The target is a Nudix hydrolase domain-containing protein from Rhizobium.

Target sequence: MKDRAVCIEKSMATAQIRVAIQAIGQSHQPLVSSGITPRAGVCILLVGAHDPEIVMIERAANLRVHAGQWGLPGGRVEPGESDLQAALRELQEELGIRLLENSVIGRLDPFLTRSGFLISPFVCQSTNDQPLVPNPAEVTAVFTVRLSELLEPDRFEHFELIETRRISIKMRVNGGYVFAPTAAMLYQFREILLGRLTSVSHYEQPMFAWS

Starting nanobody, numbered sequentially along the chain: EVQLQASGGGLVQAGGSLRLSCAASGRTSSLKIMAWFRQAPGKEREFVTAIGLDRIFLSYTDSVKGRFTISRDNAKNTVYLEMNSLKPEDTAVYYCATGRPRVDNGGRRPSDYDYWGQGTQVTVSS

In silico complex, binder last:
């Protein structure tokens, strides 16, 4: 190496992400809903030492409305679980990656979906050379966006929804687009990496993404 | 120039297993993805599965998920297709393909690939 150069880049990237989340996340006023609101946890999973990749999945959907839906690993909170426990359990079930709660770098603002779910996103770093082992019963594709790609000026697009005339956000990836809530959560992550405090709770979901 | 050698096909009874291999040679350092397609008699070539060589990428067509597994050995520039629980409907010539399809395109169309192997016959008897 310059093995020290590679190690320094990995350490600096992780440290920069952690510092950025701490500086911004502590000042956020996240949405708080009643305790009866259904909850979900998702992972912004970072893989790799240099220009980490954020892992995204296409879920094995048998519903025609959700065909081709793309998102972050994660799922519904089960009784007795925290949002983080659900996110990490689903990460293992969907991709075979086992992370402990202390390997989470930070948390972003929760996102309230049109269907009434409160989604908590957690930024996670793979700390082992664990291979991804996608569960074919749950996942039909795995793809990524690199941090350098996330930061590109034209990666995200704002647009007006025809149905509601409200503003939404989409992110170009995998030959198509991902939409809110996923695009909104990734946009907030991008903004945090750029040192900006940005609320995303106002971005509307397209009607085909209401679930 | 890139050359692909596919092997491992054969005749197997329904419920059986086969392992296909696709070895790449030539100028392989710029390749981003390798895929398997198949073509049954009288049908168009269809996507089966793909794996990323440079970045994380994995995709399966619905009819093979849970039964087929793609893997790679970077040291040998080779990808493998483990086919389990084979059905007569899986009978086809299996082609490996590679190239520089961008992740943006999804990698499911034959036109996404620059180089193709000759194919290997898989026949699943009832």
């Amino acid at each position: 190496m310059k093995d020290r150069a590679v190690c320094i880049e990995k350490s600096m990237a992780t440290a920069q992400i952690r510092v950025a989340i701490q500086a911004i996340g502590q000042s956020h006023q996240p949405l708080v809903s009643s305790g009866i609101t259904p909850r979900a946890g998702v992972c912004i999973l970072l893989v790799g030492a240099h220009d980490p990749e954020i892992v995204m999945i296409e879920r094995a959907a048998n519903l025609r409305v959700h065909a081709g839906q793309w998102g972050l690993p994660g799922g519904r909170v089960e009784p007795g679980e925290s949002d983080l426990q659900a996110a990490l359990r689903e990460l293992q079930e969907e991709l075979g990656i086992r992370l402990l709660e202390n390997s989470v770098i930070g948390r972003l603002d929760p996102f309230l979906t049109r269907s009434g779910f409160l989604i908590s996103p957690f930024v996670c770093q793979s700390t082992n050379d664990q291979p991804l082992v996608p569960n074919p019963a749950e996942v039909t594709a795995v793809f990524t966006v690199r941090l350098s790609e996330l930061l590109e000026p034209d990666r995200f697009e704002h647009f007006e929804l025809i149905e509601t005339r409200r503003i939404s956000i989409k992110m170009r990836v995998n030959g198509g687009y991902v939409f809110a809530p996923t695009a909104a959560m990734l946009y907030q992550f991008r903004e945090i990496l750029l040192g900006r405090l940005t609320s995303v709770s106002h971005y509307e979901q397209p009607m085909f993404a209401w679930s | 120039e890139v050359q692909l050698q596919a092997s491992g096909g054969g005749l197997v009874q329904a419920g059986g297993s086969l392992r296909l291999s696709c070895a790449a040679s030539g100028r392989t350092s710029s390749l981003k993805i390798m895929a398997w397609f198949r073509q049954a008699p009288g049908k168009e070539r269809e996507f089966v599965t793909a794996i990323g060589l440079d970045r994380i990428f994995l995709s399966y067509t619905d009819s093979v998920k849970g039964r087929f597994t793609i893997s790679r050995d970077n040291a040998k520039n080779t990808v493998y297709l483990e086919m389990n629980s084979l059905k007569p409907e899986d009978t086809a010539v299996y082609y490996c393909a590679t190239g520089r399809p961008r992740v943006d395109n999804g990698g499911r169309r034959p036109s996404d690939y620059d180089y193709w192997g000759q194919g290997t016959q898989v026949t699943v008897s009832s």

The structures and binding changes described here were predicted by a model, not measured.

The first round made the mutation Leu58→Ile in the binder's CDR2, where leucine rested on the target's Pro134 and formed a backbone hydrogen bond with its Val142. Computed binding went down sharply. The model could not place the variant reliably. Isoleucine branches closer to the main chain than leucine, which may have disturbed the backbone pairing.

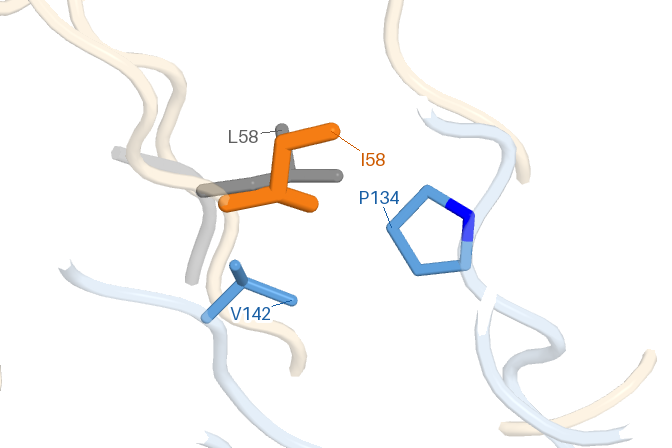
Leu58→Ile near the target's Pro134 and Val142, with the old side chain in gray, the new one in orange and target residues in blue. The close-ups each come from a single predicted structure, whose polar contacts are dashed; the text follows the consensus of the predictions, so the two can differ.

Next came Ile56→Leu, also in CDR2. The isoleucine lay against the target's Val47, Glu53, Leu132 and Thr144, and its backbone hydrogen-bonded to Glu53. The variant ranked far worse than the parent sequence. Leucine kept Leu132 and Thr144 and reached the target's Val55 and Val142, but lost Val47 and Glu53. These side chains are isomers, so this largely hydrophobic patch probably discriminated by shape.

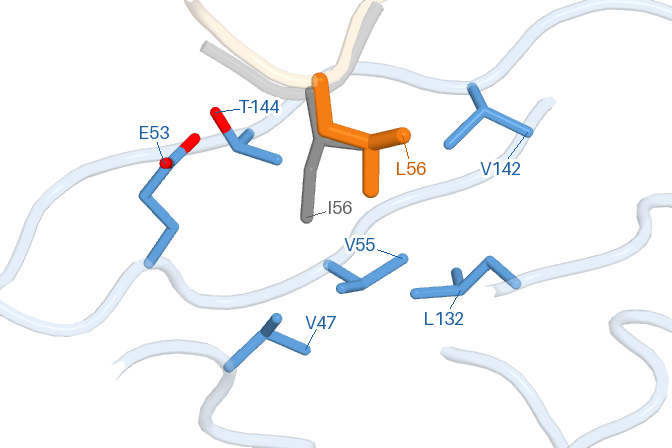
Ile56→Leu among the target's Val47, Glu53, Val55, Leu132, Val142 and Thr144.

In CDR3, Asp104→Phe replaced a residue that formed a salt bridge with the target's Arg172 and a backbone hydrogen bond with its Gly175. Predicted affinity was much lower. The ring settled against the target's Phe143 and Asn174, giving up those interactions. The binder's Asp54 gained a backbone hydrogen bond to the target's Arg146, but binder Arg55 lost its salt bridge to target Glu53 and a hydrogen bond to Thr144. The added packing apparently could not repay the polar losses.

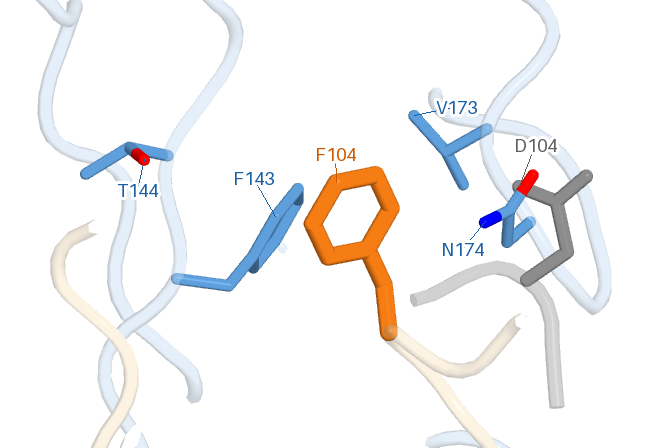
Asp104→Phe beside the target's Phe143 and Asn174, with the old binder overlaid on the new pose.

Ile56→Val shortened the side chain that sat against the target's Val47, Leu132 and Thr144. By the model, this nanobody was far less likely to bind. No dependable pose emerged. Valine keeps isoleucine's branching but has one carbon fewer, suggesting that the patch needed the full length.

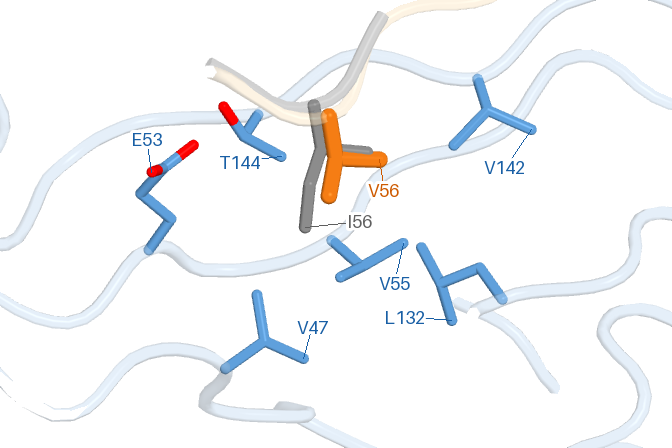
Ile56→Val near the target's Val47, Leu132 and Thr144.

The following round tested Pro101→Arg, at a CDR3 position with no consistent contact with the target. It ranked much worse. Arginine found no lasting partner either, and the binder's Ile56 lost its backbone hydrogen bond to target Glu53. Direct contacts offered little explanation, though proline's rigidity may have helped shape the loop.

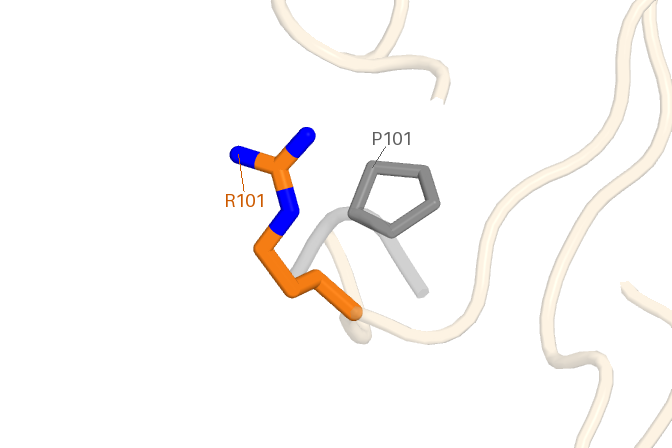
Pro101→Arg, with the old binder overlaid on the new pose and no target residue close enough to draw.

Asp54→Leu changed a CDR2 residue that only grazed the target's Arg146. Computed binding fell steeply, and the model settled on no clear binding mode. So faint a contact hardly explained the result, but a negative charge may have helped where target Arg146 and binder Arg55 came close together.

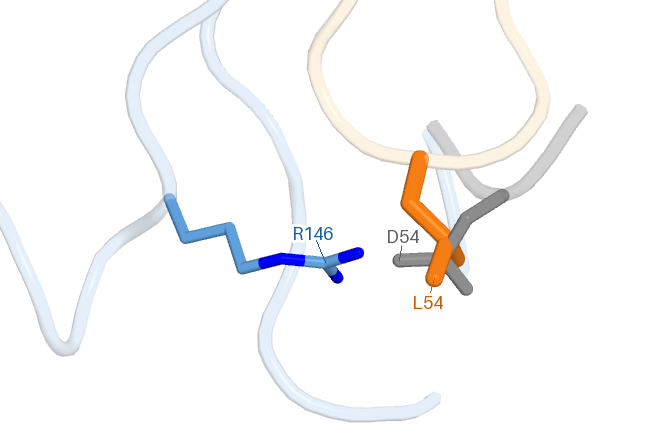
Asp54→Leu near the target's Arg146, with the variant overlaid on the parent's pose.

Ile56→Gly removed the side chain from its place against the target's Val47, Leu132 and Thr144. Predicted affinity dropped far below that of the parent sequence, with no trustworthy placement. Glycine presumably left the hydrophobic patch uncovered and loosened the loop.

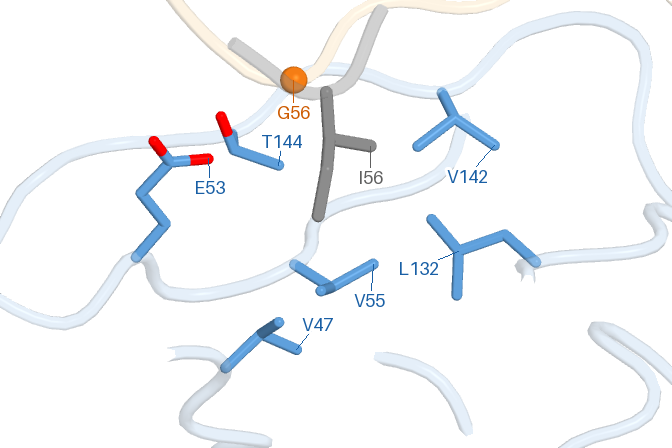
Ile56→Gly near the target's Val47, Leu132 and Thr144.

Ile56→Thr put a small, branched, polar residue where isoleucine met the same patch. The model judged binding much less likely, and the pose was again uncertain. Like valine, threonine was probably too short, and its hydroxyl would be costly to bury among nonpolar neighbors.

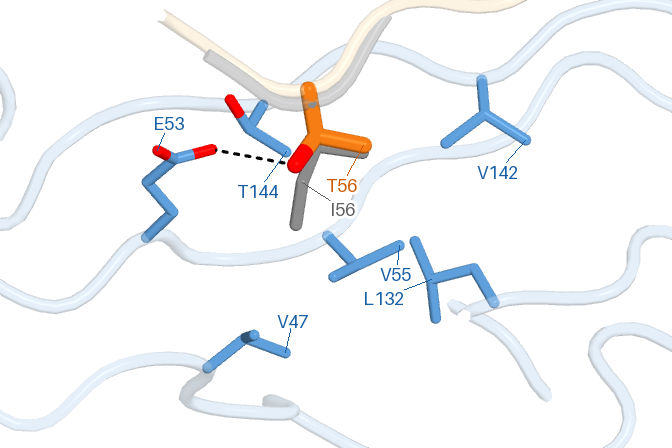
Ile56→Thr near the target's Val47, Leu132 and Thr144.

Leu58→Phe enlarged the residue that touched the target's Pro134 and paired with the backbone of its Val142. This variant ranked worse. Phenylalanine retained both interactions and added side-chain contact with Val142, but the binder's Asp104 lost its backbone hydrogen bond to target Gly175. The position seemed to tolerate a ring better than isoleucine's early branch, although the bulk may have nudged the rest of the interface.

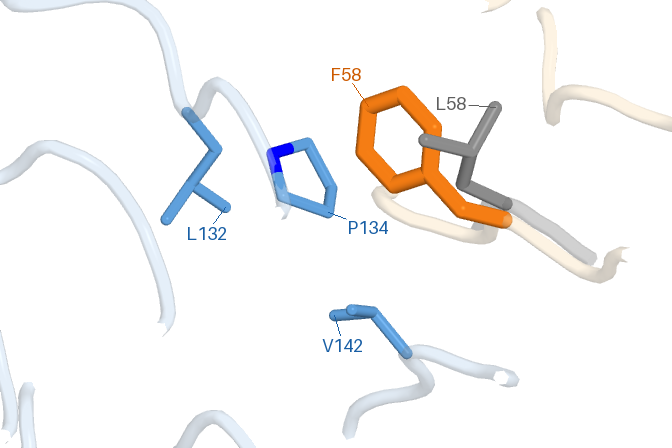
Leu58→Phe beside the target's Leu132, Pro134 and Val142.

Asp104→Glu lengthened the acidic CDR3 residue that engaged the target's Arg172 and Gly175. Computed binding went up. Glutamate exchanged those partners for a salt bridge with the target's Arg155, despite approaching the like-charged Glu149. Next door, the binder's Asn105 began to lean on target Phe143 and hydrogen-bond to the backbone of Thr144. Unlike phenylalanine, glutamate kept the charge, and its reach probably let the loop settle more favorably. This variant became the parent sequence.

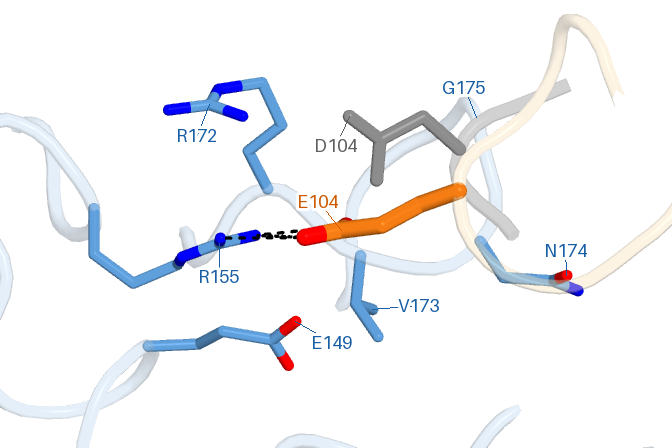
Asp104→Glu among the target's Glu149, Arg155, Arg172 and Gly175.

On that background, Phe57→Tyr added a hydroxyl to the CDR2 ring lying against the target's Phe143. Predicted affinity was higher. Tyrosine preserved that contact, while the binder's framework Lys65 gained a hydrogen bond to target Thr140, and the backbone of binder Asn105 gained one to target Asn174. No bond from the hydroxyl itself appeared, so the benefit may have come from a subtle reseating. The new parent sequence carried Asp104→Glu + Phe57→Tyr.

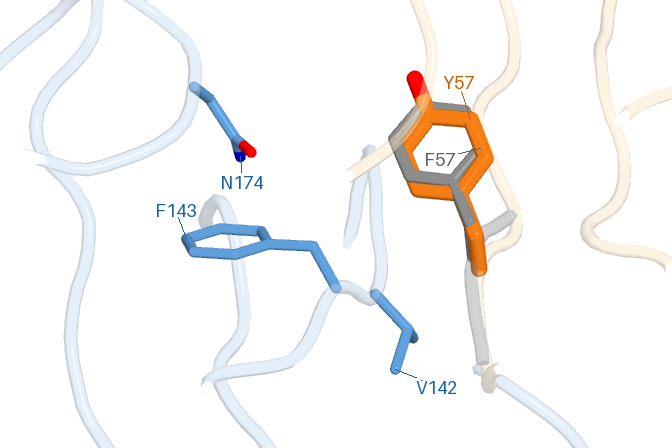
Phe57→Tyr beside the target's Val142, Phe143 and Asn174.

Tyr57→Gln then exchanged the ring on the target's Phe143 for a flexible amide. The design ranked far below its parent. Glutamine merely brushed the target's Val142 and Asn174, and the nanobody shifted. This broke interactions that the parent had by then: the salt bridge from binder Asp54 to target Arg146, the Lys65 hydrogen bond to Thr140, and the contact of binder Val103 with target Asn174. The aromatic ring had probably helped fix the whole pose.

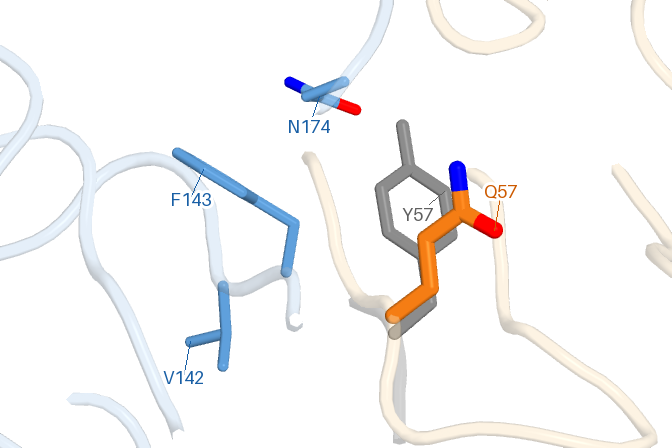
Tyr57→Gln near the target's Val142, Phe143 and Asn174.

Arg55→Phe altered a CDR2 residue that hydrogen-bonded to the side chain and backbone of the target's Thr144, formed a salt bridge with its Glu149 and lay along its Arg146. By the model, binding became far less likely, and no convincing complex was found. Arginine's polar bonds apparently outweighed any repulsion from Arg146, and phenylalanine could supply none of them.

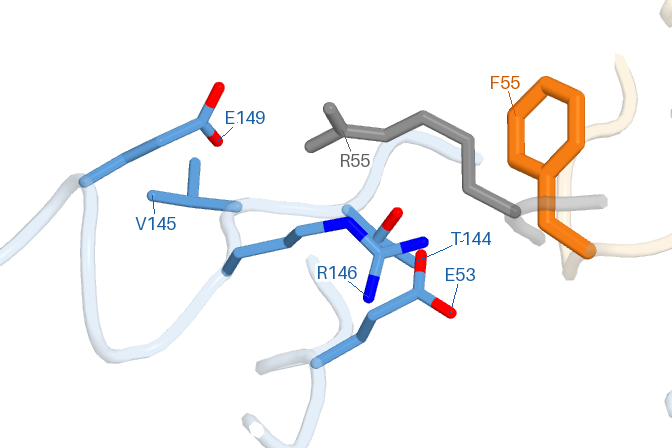
Arg55→Phe near the target's Thr144, Arg146 and Glu149.

Asn105→Trp replaced a CDR3 residue that touched the target's Phe143 and Asn174 and hydrogen-bonded to Asn174 and the backbone of Thr144. Computed binding went down a long way. Tryptophan contacted the target's Phe143, Val173 and Asn174 but made none of those hydrogen bonds. Binder Glu104 also sat close to the negative charge of target Glu149, and binder Asp54 lost its salt bridge to target Arg146. A compact polar group evidently suited this spot better than a large ring.

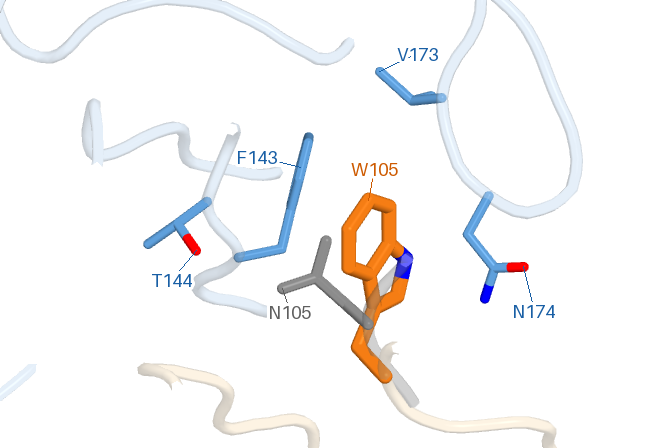
Asn105→Trp beside the target's Phe143, Thr144, Val173 and Asn174.

Tyr57→Asn placed a short amide where the tyrosine ring met the target's Phe143. Predicted affinity was far lower, and the model could not position the nanobody with confidence. As with glutamine, the loss of aromatic packing was the likely cause.

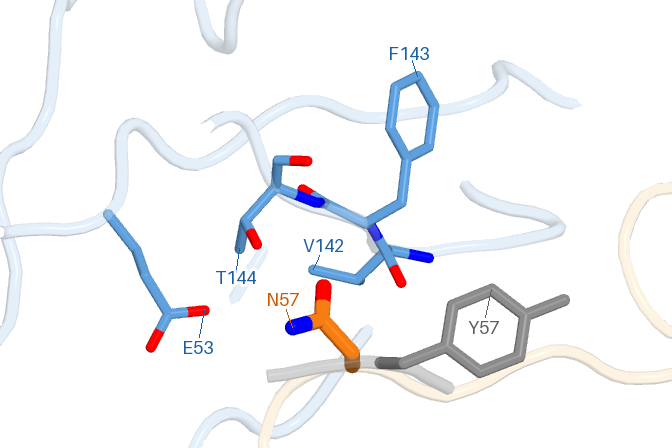
Tyr57→Asn near the target's Val142, Phe143 and Thr144, with the variant overlaid on the parent's pose.

The best design overall was Phe57→Tyr + Asp104→Glu, which ranked far better than the starting nanobody and had a confidently predicted interface.

Its sequence: EVQLQASGGGLVQAGGSLRLSCAASGRTSSLKIMAWFRQAPGKEREFVTAIGLDRIYLSYTDSVKGRFTISRDNAKNTVYLEMNSLKPEDTAVYYCATGRPRVENGGRRPSDYDYWGQGTQVTVSS

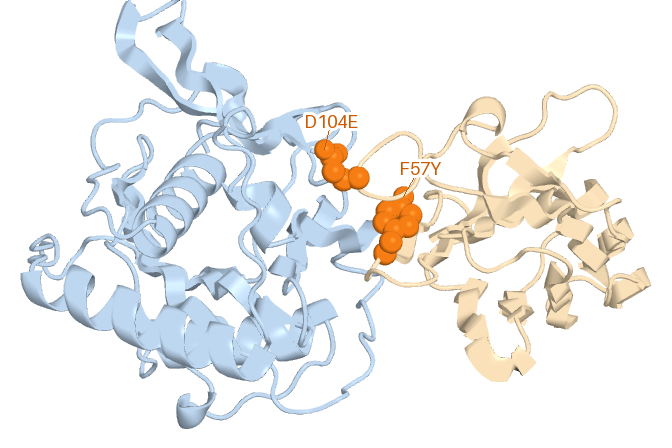
The final complex, with the target in pale blue, the binder in pale orange and the side chains that differ from the start as orange spheres.

Against this target, the predictions favored a closely fitted CDR2 along the strand running from Thr140 to Arg146. That meant an acidic binder Asp54 facing target Arg146, Arg55 bonding to target Thr144 and Glu149, and Ile56 filling the patch around target Val47 and Leu132. Binder position 57 needed an aromatic ring on target Phe143, preferably tyrosine, and position 58 did best with leucine against target Pro134. Backbone bonds from binder Leu58 and Tyr60 to target Val142 and Thr140 completed this stretch.

In CDR3, the model preferred Glu104 reaching target Arg155 and a small, hydrogen-bonding Asn105 between target Thr144 and Asn174, with Pro101 retained. Binder Val103 on target Asn174, Arg108 paired with target Glu58 and the framework's Lys65 on target Thr140 also formed part of the interface, but were never varied. The predictions argued against shrinking or reshaping Ile56, swapping Leu58 for isoleucine or a ring, removing the ring at 57, or trading the charged and hydrogen-bonding residues at 54, 55, 104 and 105 for hydrophobic bulk.